The starting design was a 92-residue minibinder that laid two helices against its target, an Emp24/gp25L/p24 family protein from Strongyloidea. The target sequence may represent a single domain of that protein.

Target sequence: MHIHRTQGPDISPGEFFTIPIIVPEGKSLLWDFTTSGEIEFFIYRDKDERHLVYPRLRLVTAKLAEEGVLPNLPGGEYSLVFANRGTYFTTKLEYAITLV

Starting design: QRKRRSRTEELEALAERIQNYIEQLIRYQQRIMRLQIMARRAEEDGNGERARFYAEQLGRYRSRYRRVIRAFLAAIRERRRARRRAARRRRR

The predicted pose of the binder on its target:
């Protein structure tokens, strides 16, 4: 079974892309994404960028695919951040975000 | 014919399964993060052999993690169906 995937933006070196999503109390946040290059991925809640609910995950392997879940969350606004920490190459992103 | 389990017992068993999957997901997530850190350190140290070892272990743990995600989602769907069945009975 396939979830419909979204073509994200091209992310230039030094830039980032943020997906805000409102999560009702007790729901789980599920993601599945593919990148063409290096990406740093993390999640924070309610604009509290200092206290990450998902710590910085740096994907530097050639597979560049990541799937995960934060289960049973407090209600709030969650921001999924995709940052290109590289110097030279643009990273392409494709993703699916689901609440369960 | 086997005696049917009560709706309350069915929902309680599902809740236990879901909680068990949540705990597994957290443990796998922690192990995967540790392996990623170790792989990064090995690359920074120029140790390609160790970096490759951690990458192989990462693949195995990510595969198991994905299987637990699928099982968790299936349990969530089954709970939703059970709750809908219980709600219809109460409306009568």
């Amino acid at each position: 079974m396939h979830i419909h995937r979204t073509q994200g933006p091209d992310i230039s070196p030094g830039e980032f892309f943020t997906i805000p999503i409102i999560v009702p109390e007790g729901k789980s946040l599920l993601w599945d994404f593919t990148t063409s290059g290096e990406i740093e991925f993390f999640i924070y809640r309610d604009k509290d960028e200092r206290h990450l609910v998902y710590p910085r995950l740096r994907l530097v392997t050639a597979k560049l695919a990541e799937e995960g879940v934060l289960p049973n969350l407090p209600g709030g606004e969650y921001s999924l951040v995709f940052a290109n920490r590289g110097t030279y190459f643009t990273t392409k992103l494709e993703y699916a975000i689901t609440l369960v | 014919q086997r005696k049917r389990r009560s709706r309350t017992e069915e929902l309680e068993a599902l809740a236990e399964r879901i909680q068990n999957y949540i705990e597994q997901l957290i443990r796998y997530q922690q192990r995967i993060m540790r392996l990623q850190i170790m792989a990064r350190r090995a690359e920074e140290d120029g140790n390609g052999e160790r970096a490759r070892f951690y990458a192989e272990q990462l693949g195995r743990y990510r595969s198991r993690y994905r299987r637990v995600i699928r099982a968790f989602l299936a349990a969530i769907r089954e709970r939703r169906r059970a709750r809908r069945r219980a709600a219809r009975r109460r409306r009568r």

Along the binder's first helix, Ile22 and Leu25 rested against the target's Pro71 and Val69, while Gln29, Met33 and Gln36 covered a target loop carrying Tyr54, Pro55 and Leu57. The second helix followed the target's strands. Its Arg62 formed a salt bridge with the target's Glu66, and its Arg66 and Arg70 did the same with Glu67. The binder's Tyr65 and Ile69 lay over the target's Gly68, with Tyr65 also hydrogen-bonding to the backbone of Val69. Farther along, the binder's Phe72, Leu73 and Ile76 met a patch formed by the target's Ser28, Leu30 and Val100.

All structures and outcomes here came from computation, and none was measured in an experiment. Each trial edited the current lead, meaning the best design up to that point, and was compared with it.

## Trial 1: position 72

The first edit was phenylalanine 72 to valine, in the binder's second helix, where the ring had rested against the target's Ser28. The edit was expected to weaken binding greatly, and the starting design remained the lead.

The variant could not be placed reliably on the target, so its contacts were unknown. Valine is much smaller than phenylalanine and less suited to a helix, and it may have left too little surface to cover this part of the strand.

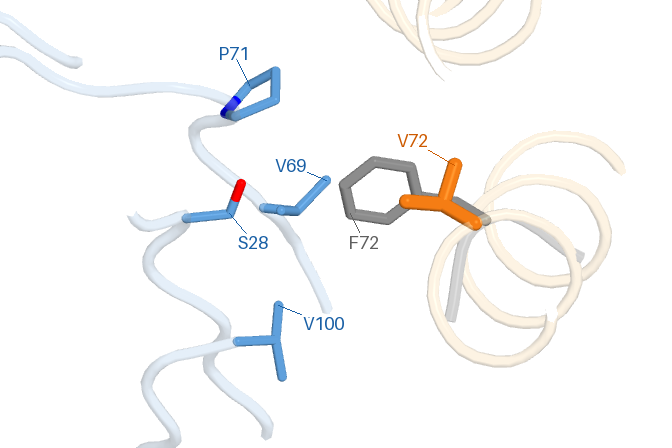
Phenylalanine 72 to valine, with the variant laid onto the earlier design's pose near the target's Ser28, Val69, Pro71 and Val100; the old side chain is gray, the new one orange and the target's residues blue. In every panel, a dashed line is a polar contact in that particular model; some don't hold up in repeat predictions, and the text doesn't count them.

## Trial 2: position 25

Leucine 25 to methionine changed a first-helix residue that lay against the target's Val69. When this edit was modeled, the complex was destabilized, and the edit was dropped.

Again no trustworthy pose emerged. Both side chains are hydrophobic, so one possible explanation was shape: branched leucine may have fitted against Val69 better than the longer, more flexible methionine.

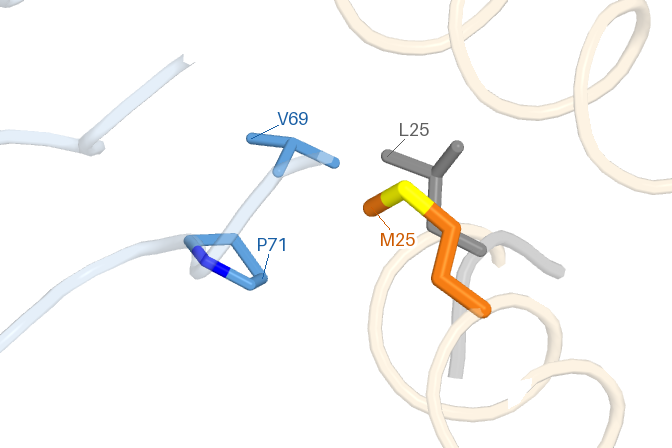
Leucine 25 to methionine, shown with the target's Val69 and Pro71.

## Trial 3: position 36

The next edit was glutamine 36 to histidine, in the first helix, where the glutamine had touched the target's Leu57. Predicted affinity improved greatly, and the variant became the current lead.

His36 kept the contact with Leu57 and also reached the target's Leu59. Elsewhere, the binder's Arg40 settled against the target's Arg58, while the binder's Arg66 lost its close packing with Glu67. The flat imidazole ring probably covered the loop's leucines better than glutamine had, while remaining polar enough to sit near the target's acidic Glu66.

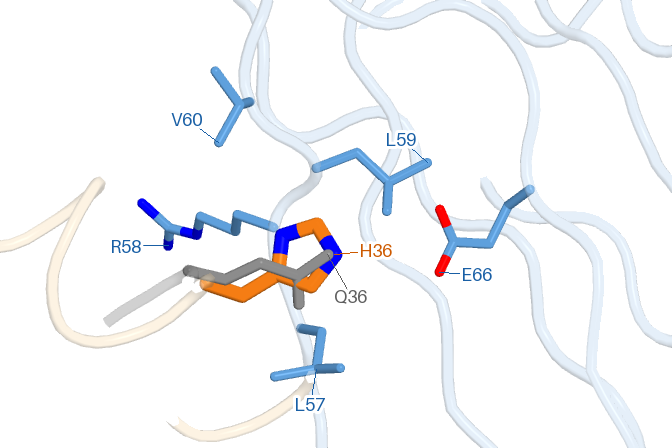
Glutamine 36 to histidine, shown with the target's Leu57, Arg58, Leu59, Val60 and Glu66.

## Trial 4: position 32

Isoleucine 32 to asparagine altered a first-helix residue that only grazed the target's Glu66. Given this edit, the variant was expected to fall far short of the current lead in binding, and it was set aside.

Asn32 did form a hydrogen bond to Glu66. At the target's Glu67, the binder's Arg66 regained its packing but Arg70 lost its salt bridge. Asparagine is a poor helix former and removes hydrophobic bulk, so it may have unsettled the binder by more than the new hydrogen bond could repay.

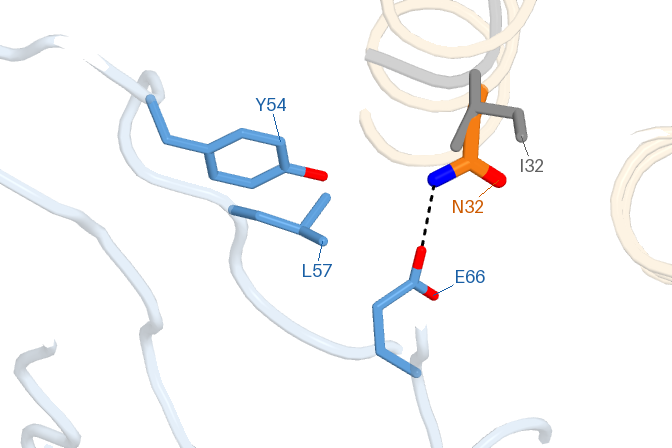
Isoleucine 32 to asparagine, shown with the target's Tyr54, Leu57 and Glu66.

## Trial 5: position 62

Arginine 62 to lysine changed the second-helix residue that formed a salt bridge with the target's Glu66. The result was a better predicted binder, which took over as the current lead with both His36 and Lys62.

Lys62 made the same salt bridge, so the contacts did not explain the gain. Its smaller charged tip may simply have fitted more easily beside Glu66.

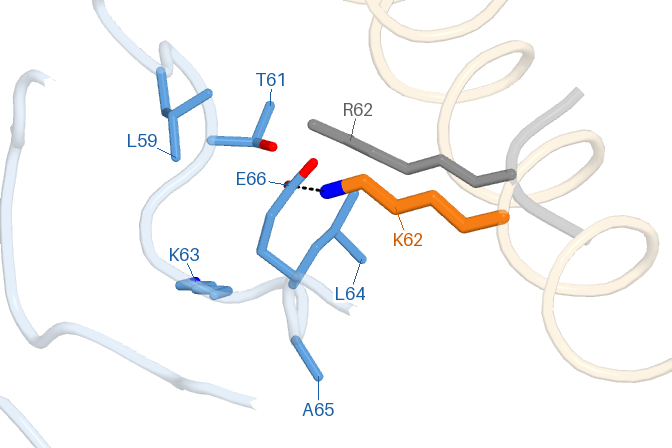
Arginine 62 to lysine, shown with the target's Leu59, Thr61, Lys63, Leu64, Ala65 and Glu66.

## Trial 6: position 22

Isoleucine 22 to glutamine replaced a first-helix residue that sat against the target's Pro71. The variant showed a loss in predicted affinity and was not kept.

Gln22 still touched Pro71, and the binder's His36 picked up contact with Leu57, which had been absent from the current lead's model. A polar amide may have been a poorer partner for the nonpolar proline ring, though the contacts themselves showed no clear cause.

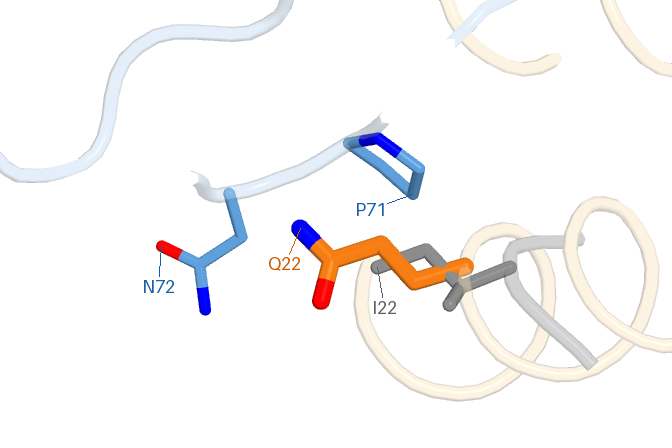
Isoleucine 22 to glutamine, shown with the target's Pro71 and Asn72.

## Trial 7: position 25

Leucine 25 to proline returned to the first-helix residue facing the target's Val69. This edit was expected to weaken binding severely, so the leucine stayed.

Pro25 still touched Val69, and the likelier problem lay in the binder's backbone. Proline lacks the amide hydrogen that a helix needs for its internal bonding, and it tends to introduce a kink. Together with the methionine result, this suggested that the position needed both a suitable shape and an intact helix.

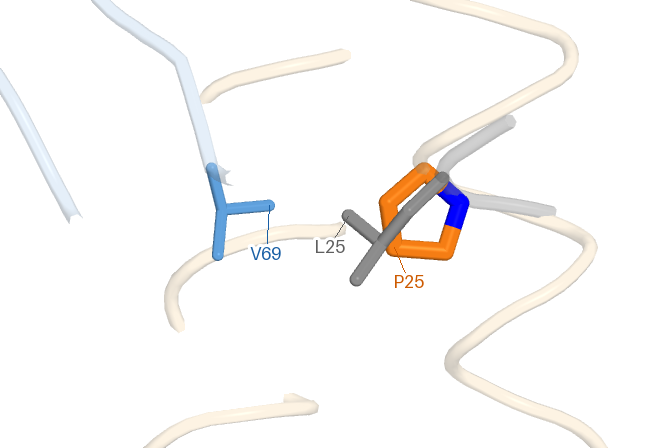
Leucine 25 to proline, shown with the target's Val69.

## Trial 8: position 36

The edit here was histidine 36 to phenylalanine. In the current lead, this first-helix histidine lay against the target's Leu59 and hydrogen-bonded to Glu66. When the edit was modeled, the complex was strongly destabilized, and the histidine was retained.

Phe36 touched Leu57 but made neither of those contacts. The binder's Ile37 also came away from the target's Leu57, and its Arg40 from Arg58. A ring alone was evidently not enough: phenylalanine cannot donate a hydrogen bond to Glu66, and its extra bulk may have pushed its neighbors off the loop.

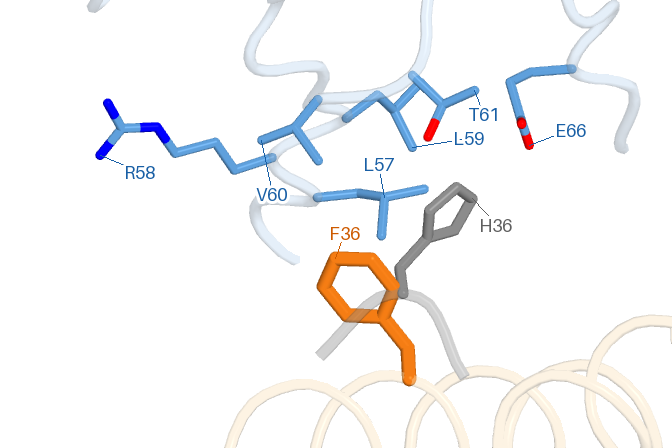
Histidine 36 to phenylalanine, shown with the target's Leu57, Arg58, Leu59, Val60, Thr61 and Glu66.

## Trial 9: positions 37 and 43

Two first-helix edits came together, isoleucine 37 to valine and glutamate 43 to proline. The isoleucine had touched the target's Leu57, and the glutamate its Val60. The pair left predicted affinity about as it was, and neither edit was carried forward.

Val37 only brushed Leu57, and Pro43 made no lasting contact with the target. Meanwhile the binder's His36 gained contact with Leu57, and its Phe72 with Pro71. These gains may have offset the losses, but the effects of the two edits could not be separated.

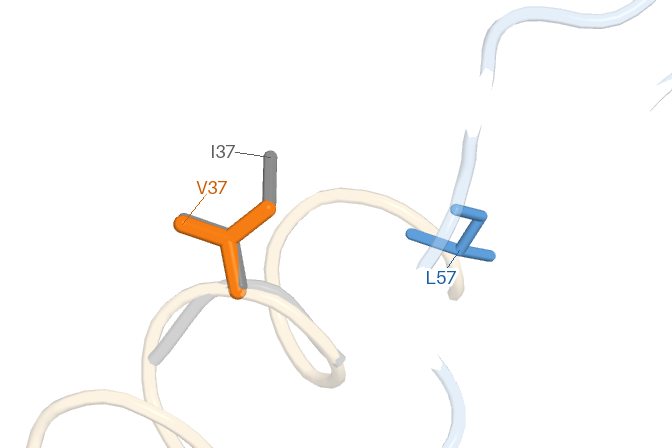
Isoleucine 37 to valine, shown with the target's Leu57.

## Trial 10: position 62

Lysine 62 to leucine changed the second-helix residue paired with the target's Glu66 in a salt bridge. Given this edit, the variant was expected to bind far less well than the current lead, and it was discarded.

Leu62 hardly reached Glu66. The binder's His36 gained contact with Leu57 and its Arg66 hydrogen-bonded to the backbone of the target's Ala65, but these did not compensate. Since arginine and lysine both formed the salt bridge and leucine could not, positive charge was probably what this position needed most.

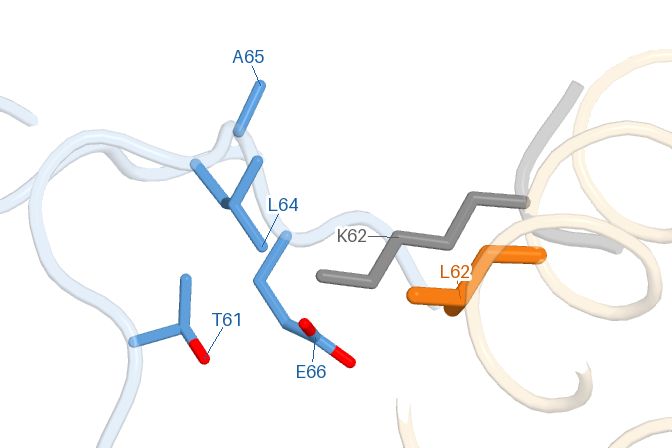
Lysine 62 to leucine, shown with the target's Thr61, Leu64, Ala65 and Glu66.

## Trial 11: position 72

Phenylalanine 72 to leucine revisited the second-helix ring that lay against the target's Ser28. It gave a much worse predicted binder, and the phenylalanine stayed.

As with valine, no dependable pose was found. Leucine is hydrophobic and comfortable in a helix, so poor helix formation was unlikely to explain both results. The common factor appeared to be the loss of the large, flat aromatic surface.

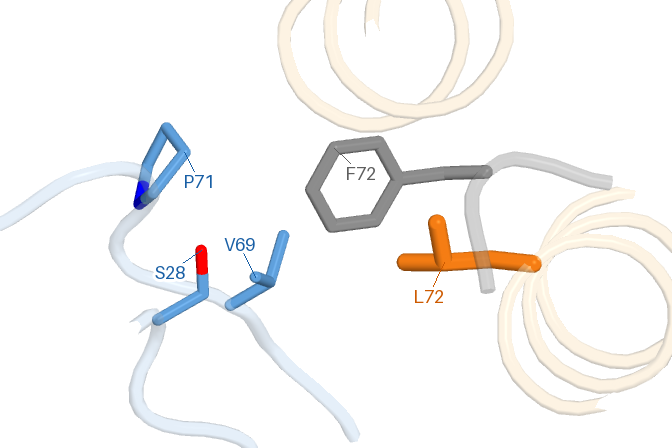
Phenylalanine 72 to leucine, shown with the target's Ser28, Val69 and Pro71.

## Trial 12: position 36

Histidine 36 to glutamine restored the starting residue at the first-helix position that touched the target's Leu59 and hydrogen-bonded to Glu66. The variant lost predicted affinity, so His36 remained.

Gln36 reached only Leu57, as it had at the start. Of the residues tried here, only histidine engaged Leu59 and Glu66, probably because it combined a compact ring with a hydrogen-bond donor.

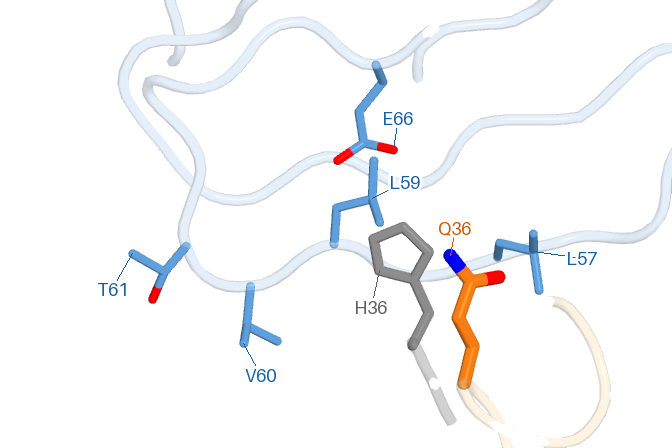
Histidine 36 to glutamine, shown with the target's Leu57, Leu59, Val60, Thr61 and Glu66.

## Trial 13: positions 33 and 73

This trial combined methionine 33 to isoleucine in the first helix with leucine 73 to valine in the second. The methionine had covered the target's Tyr54, Pro55 and Leu57, and the leucine had touched Leu30 and Val100. Together the edits were expected to improve binding, and both entered the current lead.

Ile33 kept the same partners, while Val73 held Val100 but no longer reached Leu30. The binder's His36, Phe72 and Ile76 gained contact with the target's Leu57, Pro71 and Val100, respectively. The more compact side chains may have let the helices settle closer, though neither edit could be credited alone.

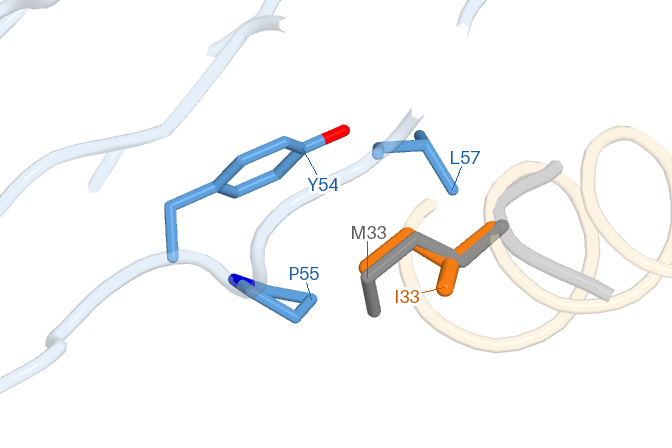
Methionine 33 to isoleucine, shown with the target's Tyr54, Pro55 and Leu57.

## Trial 14: position 22

Isoleucine 22 to glutamine was tried again, now alongside Ile33 and Val73. The isoleucine still sat against the target's Pro71. When the edit was modeled this time, the complex was essentially unaffected, and the lead kept Ile22.

Gln22 again touched Pro71, so the contacts did not explain the difference from trial 6. Any preference for isoleucine seemed to depend on the rest of the interface, to which Phe72 now also contributed a contact with Pro71.

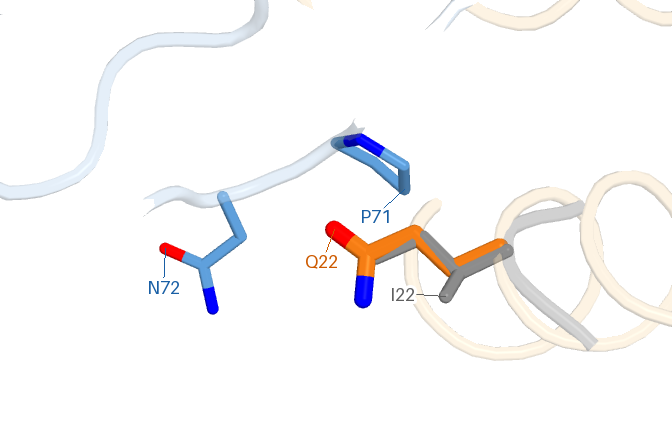
Isoleucine 22 to glutamine, shown with the target's Pro71 and Asn72.

## Trial 15: position 80

Arginine 80 to asparagine changed a second-helix residue whose positive charge lay near that of the target's Lys27. Predicted affinity stayed about level, and the edit was not adopted.

Asn80 had no persistent contact with the target. The like charges had probably cost little, since long, flexible side chains at the edge of an interface can move apart and be screened by water.

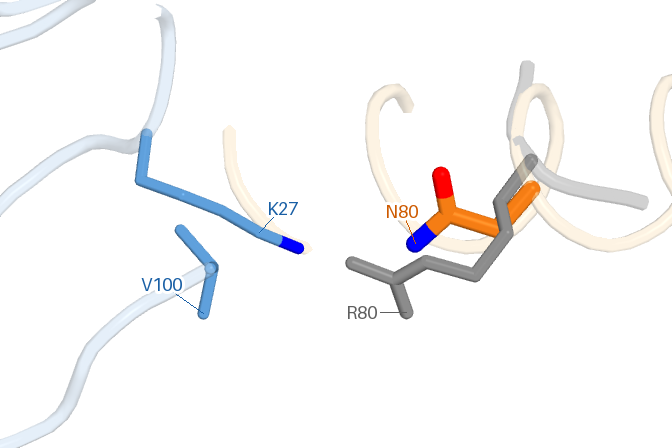
Arginine 80 to asparagine, shown with the target's Lys27 and Val100.

## Trial 16: position 40

Arginine 40 to tyrosine edited a first-helix residue with mixed contacts. The arginine formed a salt bridge with the target's Glu38 and lay against Val60 and Arg58, whose positive charge it shared. Given this edit, the variant was expected roughly to equal the current lead in binding, and Arg40 stayed.

Tyr40 kept the packing against Arg58 and Val60 and added a hydrogen bond to Arg58. That bond and the relief of charge repulsion plausibly balanced the lost salt bridge.

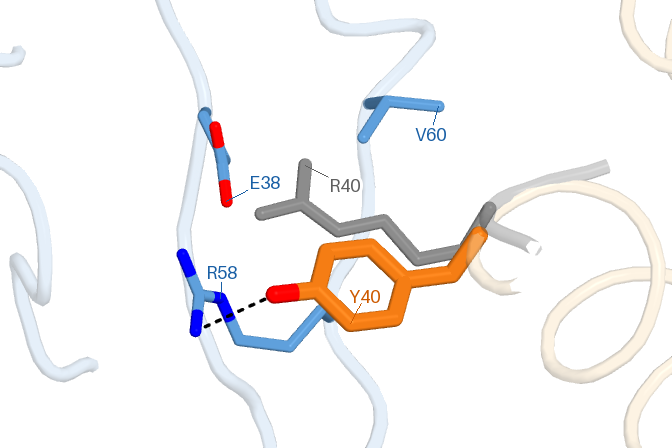
Arginine 40 to tyrosine, shown with the target's Glu38, Arg58 and Val60.

## The final design

The best design overall was the one from trial 13. It carried glutamine 36 to histidine, arginine 62 to lysine, methionine 33 to isoleucine and leucine 73 to valine. It was predicted to bind far better than the starting design, and its interface was modeled with confidence.

Final sequence: QRKRRSRTEELEALAERIQNYIEQLIRYQQRIIRLHIMARRAEEDGNGERARFYAEQLGRYKSRYRRVIRAFVAAIRERRRARRRAARRRRR

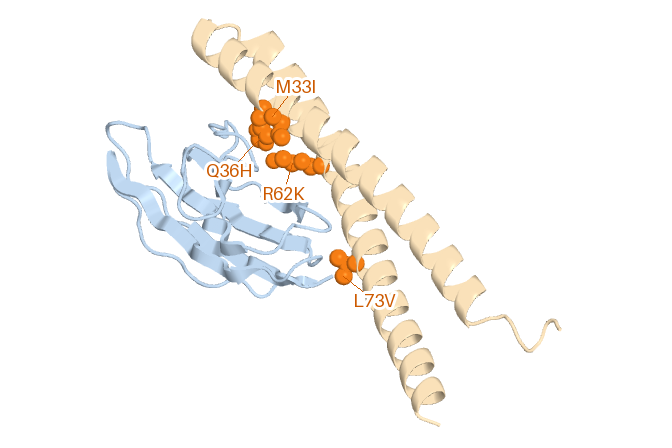
The whole final complex, with the target in pale blue, the binder in pale orange and the side chains that differ from the start as orange spheres.

## What the target wanted from a binder

The predictions favored a binder that covered the target's loop from Tyr54 to Val60 while offering polar partners to Glu66. That meant histidine at binder position 36, where it could touch Leu57 and Leu59 and hydrogen-bond to Glu66, and a positive charge at 62, with lysine ahead of arginine. They also favored the aromatic Phe72 against the target's Ser28 and Pro71, leucine at 25 against Val69, and isoleucine over asparagine at 32. Compact hydrophobic residues at 33 and 73 were favored as a pair.

The binder's Gln29, Tyr65, Arg66, Ile69 and Ile76 also formed part of the final modeled interface, but were never varied. Positions 40 and 80 tolerated the replacements tried, as did 37 and 43 together, while glutamine at 22 was at best neutral.

The predictions argued against smaller aliphatic residues at 72, methionine or proline at 25, phenylalanine or glutamine at 36, and loss of the charge at 62. Adding a hydrogen bond or removing a like-charge neighbor was not, by itself, enough to improve predicted binding.